# Substitutions in a minibinder against ribosomal protein bL21

The starting design is a 72-residue minibinder modelled with two helices lying against the strands and loops of bL21, a protein of the bacterial large ribosomal subunit.

Target sequence: MYAVVKTGGKQYKVAVGEKIKVEQIAADVGQEVVIDQVLAVGNGADLTVGAPLVSGASVKATVVAHGRHDKVRIFKMRRRKHYQKHGGHRQNFTELSITGITA

Starting design: QESSISEATIRRIARRLVAQARGNGVTSEEDIVRWVRRLFRAYIEMGPPSLSPAERARYIRRAEELARRMLQ

Backbone model:
């Protein structure tokens, strides 16, 4: 069984035991979080598609880590002095371990 | 054991995914088709067993084609 969830404006395909990196969540490492924006649930050959979300569905996950995507900027630029930069901080992520899917 | 997905099943899933994309505020044809491809690919890759990569690609392309027809 798997689910497609929406969090932080992005979609993730998840199954129990998998890890995903999502937009930073204000939760401590070791805390359980619940993702209730479930777009679809797959079970064998059957797919339940939400309209727009699957009612009563949720995904439980445990926060494993927090981190940053600083390396993406290094790979992109050779000379930062010639790079015009607008707004915003470097993108942070929260790594989640999927512990349960309720549908 | 033969594993296949009927045209009717593909059409039903594609129709639901188009409606879902619209319900999530997606408005352009190309973005809706991308939404359909993404979610149908998840279904193909995790749901039905025993499909070859070529068969998976064919079913995904068919879902996209049907979604485009629904938007035209």
């Amino acid at each position: 069984m798997y689910a497609v969830v929406k969090t932080g404006g992005k979609q993730y395909k998840v199954a129990v035991g998998e890890k995903i990196k999502v937009e930073q969540i204000a939760a401590d490492v070791g805390q359980e979080v619940v993702i209730d924006q479930v777009l679809a649930v797959g079970n064998g050959a059957d797919l339940t598609v939400g309209a727009p979300l699957v009612s009563g569905a949720s995904v439980k996950a445990t926060v494993v880590a927090h981190g940053r995507h600083d390396k993406v900027r290094i790979f992109k630029m050779r000379r930062r002095k010639h790079y015009q930069k607008h707004g915003g901080h470097r993108q942070n992520f929260t790594e989640l371990s999927i512990t349960g899917i309720t549908a | 054991q033969e594993s296949s997905i009927s045209e009717a099943t593909i059409r039903r899933i594609a129709r639901r995914l188009v409606a879902q994309a619209r319900g999530n505020g997606v408005t352009s044809e190309e973005d809706i088709v991308r939404w359909v491809r993404r979610l149908f690919r998840a279904y193909i890759e995790m749901g039905p067993p025993s499909l070859s990569p070529a068969e998976r690609a064919r079913y995904i392309r068919r879902a996209e084609e049907l979604a485009r027809r629904m938007l035209q």

On binder helix 1, Arg16 and Leu17 rest against target Val49, while Gln20 hydrogen-bonds to the target backbone. Helix 2 presents Trp35, Arg38, Leu39, Ala42, Tyr43 and Met46, along with Glu45, which forms a salt bridge with target Lys13. Both chains have a leucine at position 39.

All structures here are computed, and each effect on binding comes from a calculated assessment of the interface rather than an experiment. Each round alters the parent, meaning the best design so far.

## Round 1: Asn24→Phe

The Asn24→Phe variant shows improved predicted binding. On helix 1, the asparagine only grazes target Lys6, Leu39 and Pro52, whereas the phenylalanine settles against target Leu39, Pro52 and Leu53. This nonpolar patch probably suits an aromatic ring better than a short polar amide. Phe24 is carried forward.

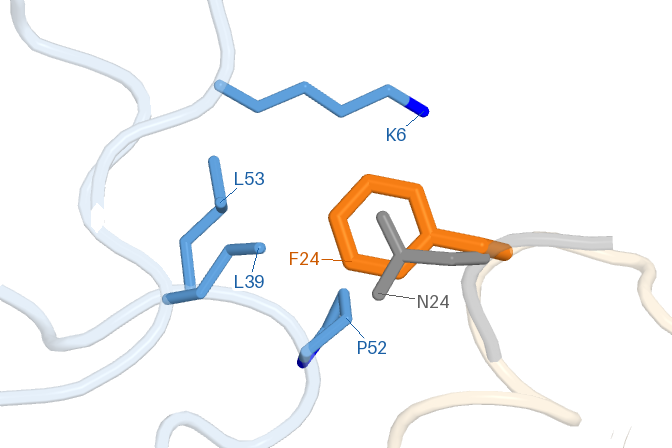
Asn24→Phe, with the old side chain in gray, the new one in orange, and target Lys6, Leu39, Pro52 and Leu53 in blue. Only one of the repeated predictions is pictured each time, with dashes for its possible hydrogen bonds; the text goes by what most predictions agree on, which may be fewer bonds.

## Round 2: Gln20→His

Once Gln20→His is in the sequence, affinity is expected to be far lower. The parent's glutamine reaches from helix 1 to hydrogen-bond with the backbone of target Leu39, Gly50 and Pro52. A rigid ring may struggle to reproduce that arrangement, though the variant cannot be placed reliably enough to tell. Gln20 stays.

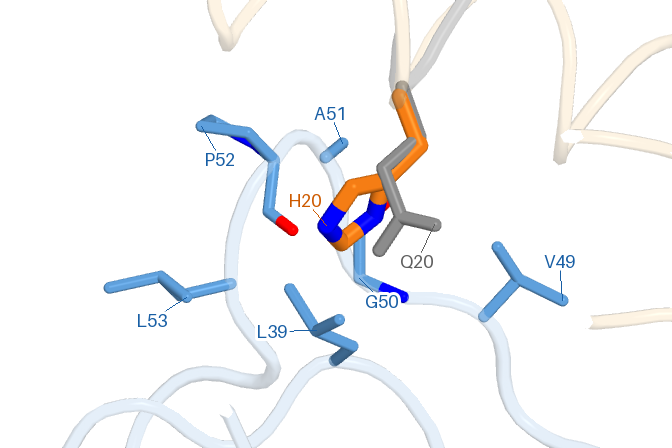
Gln20→His overlaid on the parent's pose, near target Leu39, Val49, Gly50 and Pro52.

## Round 3: Gln20→Asn

Variant Gln20→Asn, evaluated against the target, gives a large loss in predicted affinity. Asparagine keeps the amide but is one methylene shorter, so it may fall short of the backbone groups that glutamine reaches. Its actual contacts are unknown because the modelled placement is uncertain. The parent is kept.

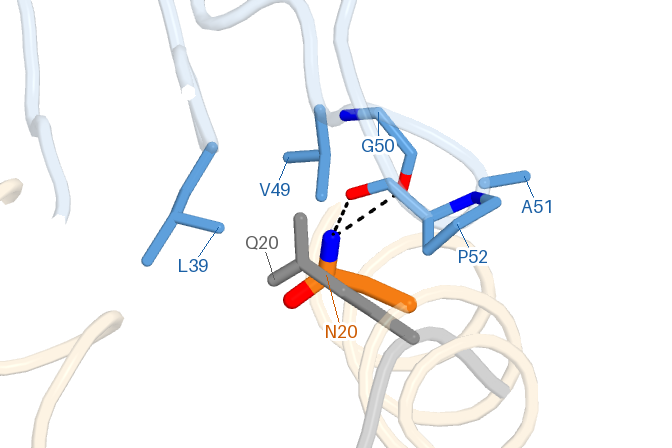
Gln20→Asn beside target Leu39 and the stretch from Val49 to Pro52.

## Round 4: Arg38→His

The binder bearing Arg38→His is predicted to stick less well than the parent. Arg38 extends from helix 2 to lie against target Gln11, while histidine finds no lasting contact. The shorter side chain probably cannot span the gap, and Arg38 remains.

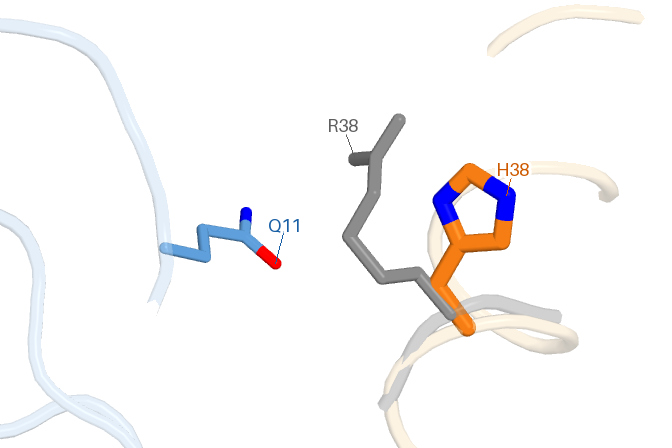
Arg38→His with target Gln11.

## Round 5: Arg16→Phe

The Arg16→Phe variant shows greatly reduced computed binding. Arg16, on helix 1, leans on target Val49, a nonpolar neighbour that might seem to suit phenylalanine. No dependable placement emerges, so contacts cannot explain the loss, but a broad ring may not fit where a flexible chain does. Arg16 is retained.

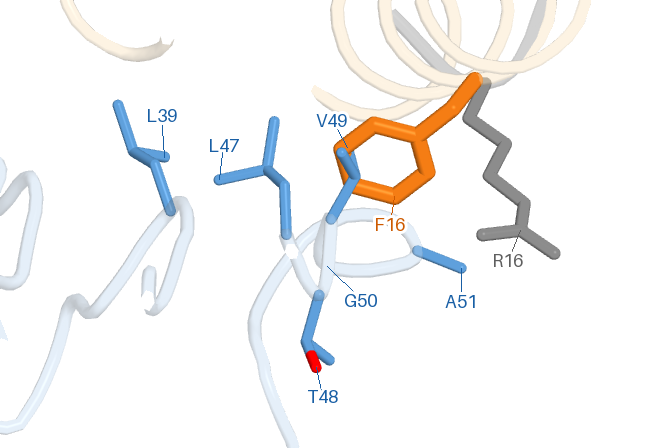
Arg16→Phe overlaid on the parent's pose, with target Leu39 and Leu47 through Ala51.

## Round 6: Ala42→Trp

With Ala42→Trp in the sequence, predicted affinity is much higher. From helix 2, alanine reaches only target Lys13, but tryptophan spreads across the strand residues Val4, Gln11, Tyr12 and Lys13. The salt bridge from binder Glu45 to target Lys13 disappears, a cost apparently outweighed by the surface the indole covers. Trp42 joins Phe24 in the parent.

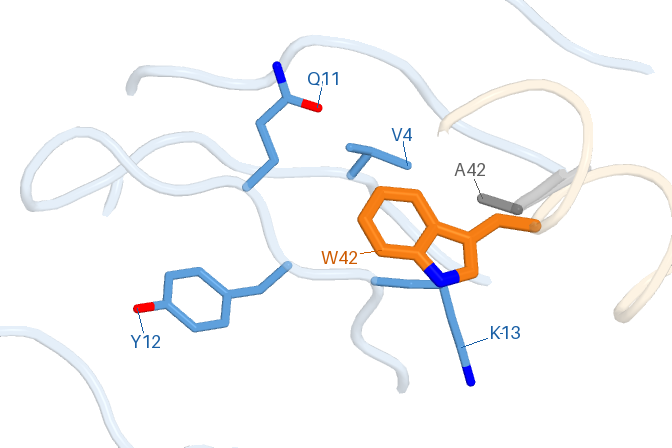
Ala42→Trp with target Val4, Gln11, Tyr12 and Lys13.

## Round 7: Trp42→Phe

Variant Trp42→Phe registers a large loss in modelled affinity. The smaller ring keeps target Val4, Tyr12 and Lys13 but gives up Gln11, while binder Leu39 gains a contact with target Leu39. Incomplete coverage of the strand surface is a plausible cause. Trp42 stays.

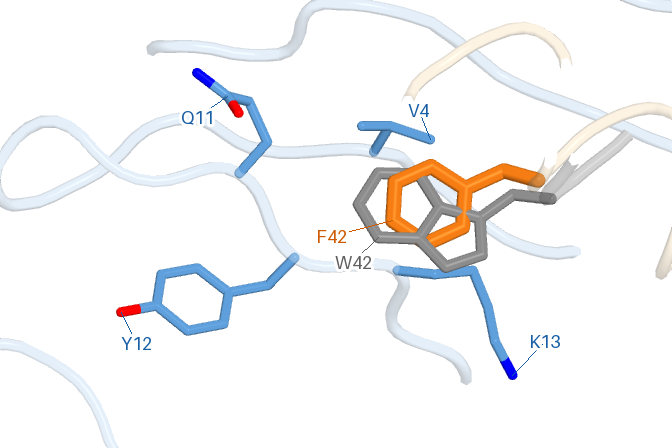
Trp42→Phe against target Val4, Gln11, Tyr12 and Lys13.

## Round 8: Arg38→Glu

The binder bearing Arg38→Glu is expected to hold the target more weakly than the parent. Arginine here both touches and hydrogen-bonds to target Gln11, whereas glutamate makes no consistent contact. Since histidine also loses Gln11, reduced reach is a simpler explanation than charge reversal. Arg38 is kept.

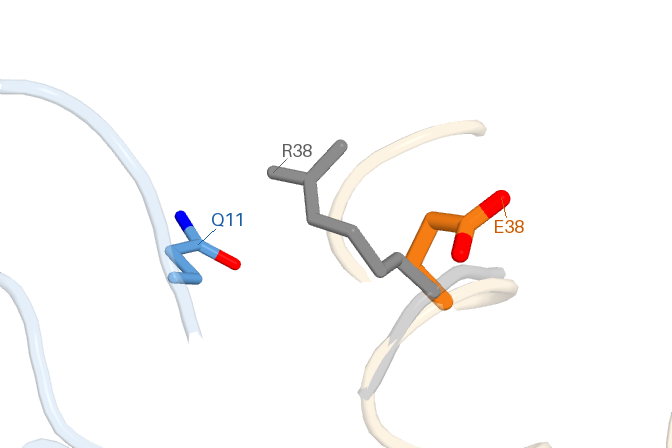
Arg38→Glu near target Gln11.

## Round 9: Tyr43→Ile

The Tyr43→Ile variant shows sharply reduced predicted binding. Tyr43, on helix 2, lies against target Ala45 and Leu47 and hydrogen-bonds to the Ala45 backbone. Isoleucine, shorter and without a hydroxyl, retains only Leu47, and binder Gln20 loses target Val49. New contacts from binder Phe24, Trp35 and Leu39 apparently cannot make up for releasing the target loop. Tyr43 remains.

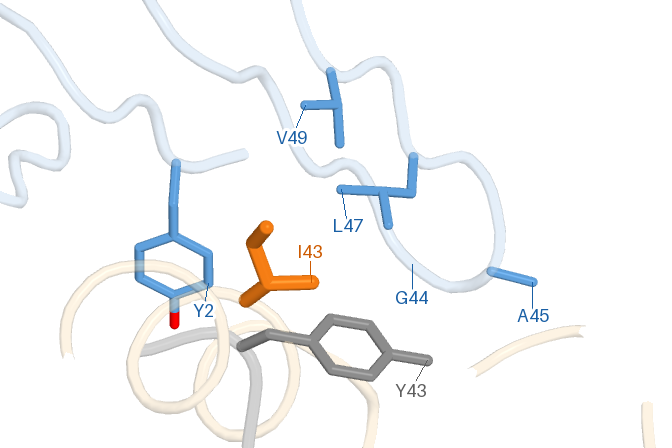
Tyr43→Ile among target Tyr2, Gly44, Ala45, Leu47 and Val49.

## Round 10: Pro48→Phe

Once Pro48→Phe is in place, computed affinity is higher. The proline sits in a binder loop with no persistent target contact. Phenylalanine reaches target Ala45, and elsewhere binder Phe24 picks up target Lys6. The ring probably helps by extending the nonpolar edge of the interface. The parent now carries Phe24, Trp42 and Phe48.

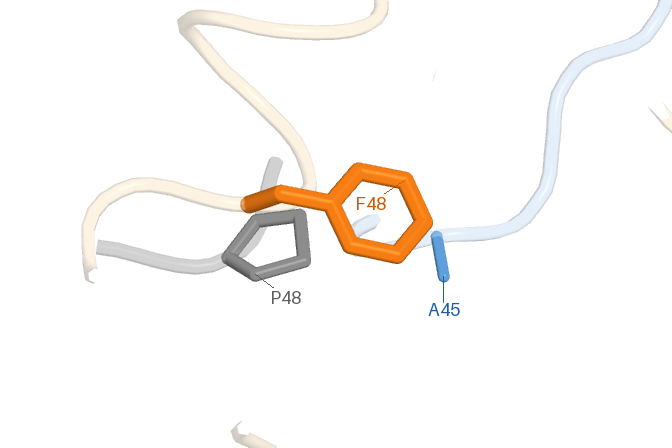
Pro48→Phe beside target Ala45.

## Round 11: Gln20→Ile

Variant Gln20→Ile, assessed against the target, gives a steep drop in predicted affinity. Its position on the target is unresolved. An isoleucine side chain cannot form hydrogen bonds, however, so losing glutamine's links to the target backbone is a likely cause. The substitution is set aside.

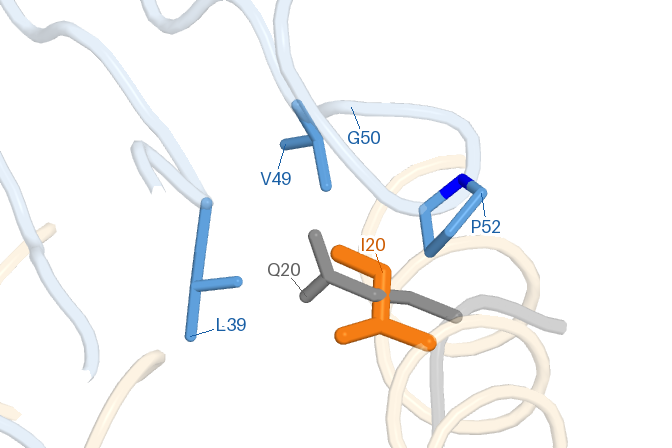
Gln20→Ile with target Leu39, Val49, Gly50 and Pro52.

## Round 12: Gln20→His

The binder bearing Gln20→His, now alongside Trp42 and Phe48, is predicted to stick far less well than the parent. Histidine hydrogen-bonds to the backbone of target Leu39 and Pro52 and touches Val49 and Gly50, but the bond to Gly50 is gone. Binder Ile13, Arg16 and Phe24 lose target Leu47, Val49 and Lys6, respectively, suggesting that the ring disturbs the seating of helix 1. Gln20 stays.

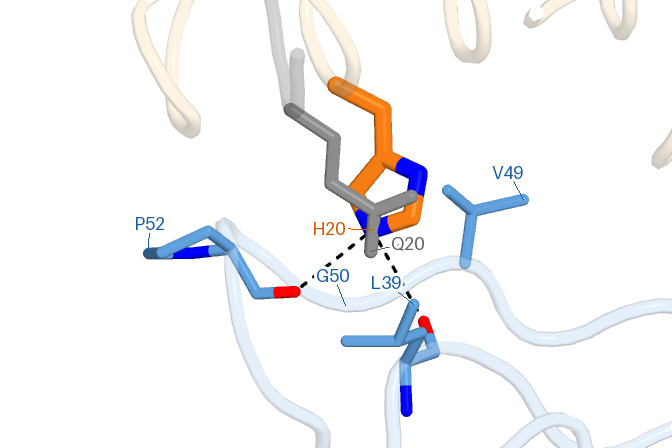
Gln20→His beside target Leu39, Val49, Gly50 and Pro52.

## Round 13: Trp42→Phe

The Trp42→Phe variant, this time with Phe48 present, shows essentially unchanged predicted binding. Unlike in round 7, phenylalanine keeps all of tryptophan's partners, including target Gln11. Binder Glu45 regains its salt bridge to target Lys13, and binder Leu39 adds target Gln11 and Leu39. These contacts may offset the smaller ring, whose effect seems to depend on the surrounding design. The parent keeps Trp42.

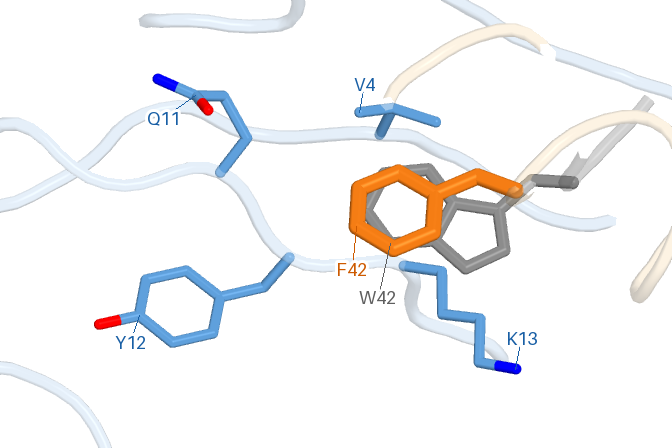
Trp42→Phe with target Val4, Gln11, Tyr12 and Lys13.

## Round 14: Arg16→Lys

With Arg16→Lys in the sequence, affinity is expected to stay about the same. Lysine rests on target Val49 just as arginine does. Together with round 5, this suggests that a long, flexible, positively charged chain suits the site and that the guanidinium group itself is dispensable. Arg16 remains.

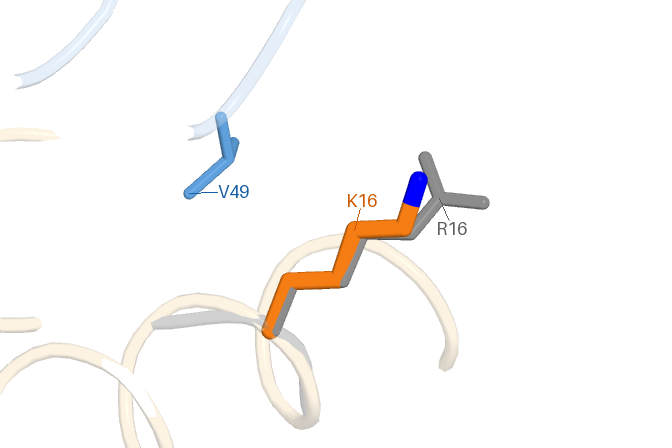
Arg16→Lys next to target Val49.

## Round 15: Trp35→Leu

Variant Trp35→Leu gives a loss in computed affinity. The tryptophan on helix 2 lies against target Leu39, while leucine only brushes target Gln11. Binder Gln20, Phe24 and Arg38 also lose packing against target Leu39, Lys6 and Gln11, respectively, so the bulky indole may support its neighbours on both helices. Trp35 is retained.

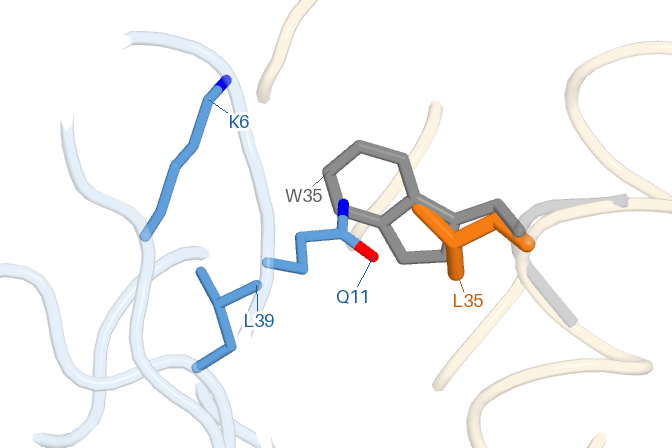
Trp35→Leu with target Lys6, Gln11 and Leu39.

## Round 16: Leu39→Arg

The binder bearing Leu39→Arg is modelled to bind much more weakly than the parent. This helix 2 position trades nonpolar contact with target Val4 for a hydrogen bond to target Gln11. Binder Phe24 loses target Lys6 and Leu53, and binder Arg38 no longer lies against Gln11. The new bond probably cannot repay the lost packing and the cost of a charge in a nonpolar site. The leucine stays.

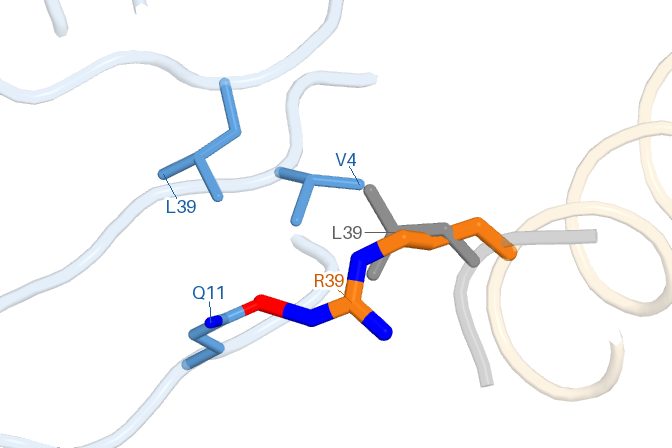
Binder Leu39→Arg with target Val4, Gln11 and Leu39.

## Round 17: Ile13→Leu

The Ile13→Leu variant shows about the same predicted binding as the parent. Both side chains reach from helix 1 to target Leu47, and their similar size and nonpolar character likely make them interchangeable here. Ile13 is kept.

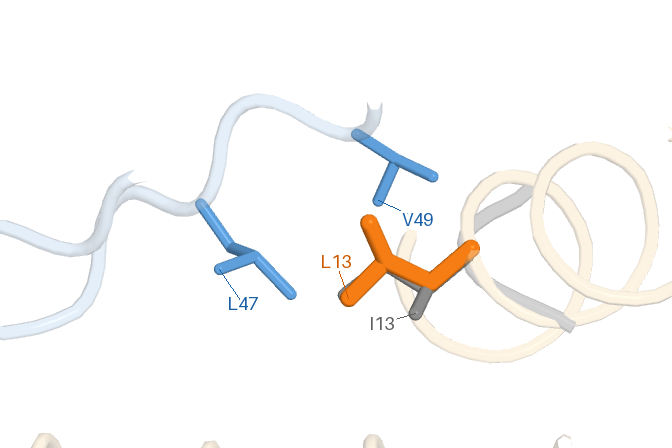
Ile13→Leu near target Leu47 and Val49.

## Round 18: Phe48→Tyr

Once Phe48→Tyr is in the binder loop, predicted affinity is essentially unchanged. Either ring rests on target Ala45, and the added hydroxyl finds no hydrogen-bond partner on the target, so the ring appears to be what counts. Phe48 stays.

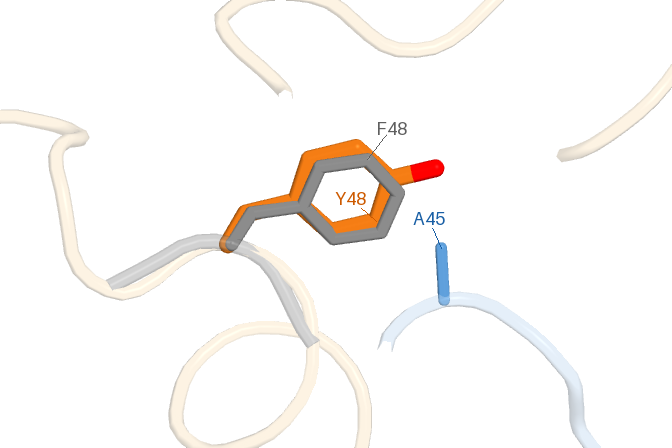
Phe48→Tyr beside target Ala45.

## Round 19: Ile13→Tyr

Variant Ile13→Tyr yields no appreciable change in computed affinity. Tyrosine maintains the contact with target Leu47 and adds a hydrogen bond to its backbone. The contacts do not show why this brings no gain, although the bond may merely replace one with water. Ile13 remains.

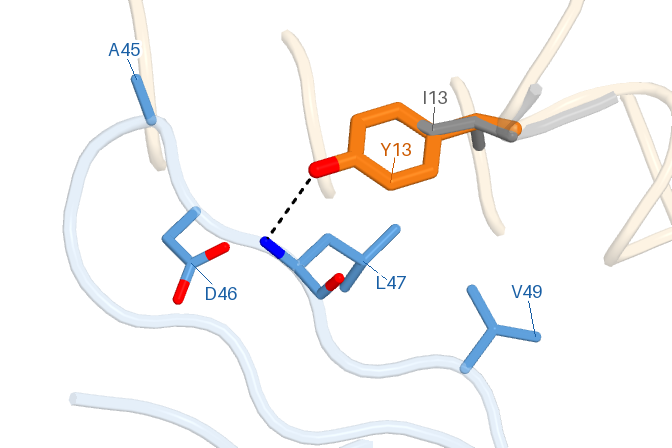
Ile13→Tyr with target Ala45, Asp46, Leu47 and Val49.

## The final design

The best design of the series is the parent formed in round 10, Asn24→Phe + Ala42→Trp + Pro48→Phe. Its predicted binding is far better than that of the starting design, and its interface is modelled with confidence.

Final sequence: QESSISEATIRRIARRLVAQARGFGVTSEEDIVRWVRRLFRWYIEMGFPSLSPAERARYIRRAEELARRMLQ

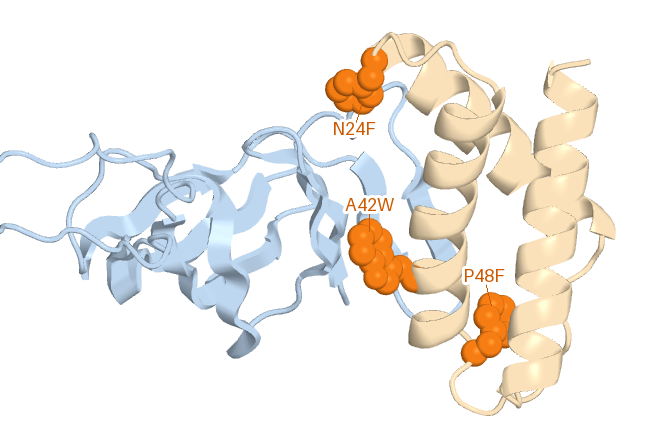
The final complex, with the target in pale blue, the binder in pale orange, and the side chains from Asn24→Phe + Ala42→Trp + Pro48→Phe as orange spheres.

## What this target wants from a binder

The predictions favor precise hydrogen bonds to the target backbone, surrounded by aromatic and nonpolar packing. Binder Gln20 bonds to target Leu39, Gly50 and Pro52, and binder Tyr43 to target Ala45. Histidine, asparagine or isoleucine at 20, and isoleucine at 43, all carry large predicted penalties.

Rings are favored at binder position 24, over target Leu39, Pro52 and Leu53; at 35, where tryptophan meets target Leu39; at 42, across target Val4 and Gln11 through Lys13; and at 48, where phenylalanine or tyrosine covers target Ala45. Tryptophan is the safer choice at 42, since phenylalanine matches it in only one of two backgrounds.

Elsewhere on the binder, the models prefer arginine at 38 to reach target Gln11, leucine at 39 against target Val4, and arginine or lysine at 16 beside target Val49. Position 13 accepts isoleucine, leucine or tyrosine. The predictions argue against shortening the side chain at 38, putting arginine in the nonpolar site at 39, or assuming that a ring helps beside every nonpolar residue, as phenylalanine at 16 is strongly disfavored.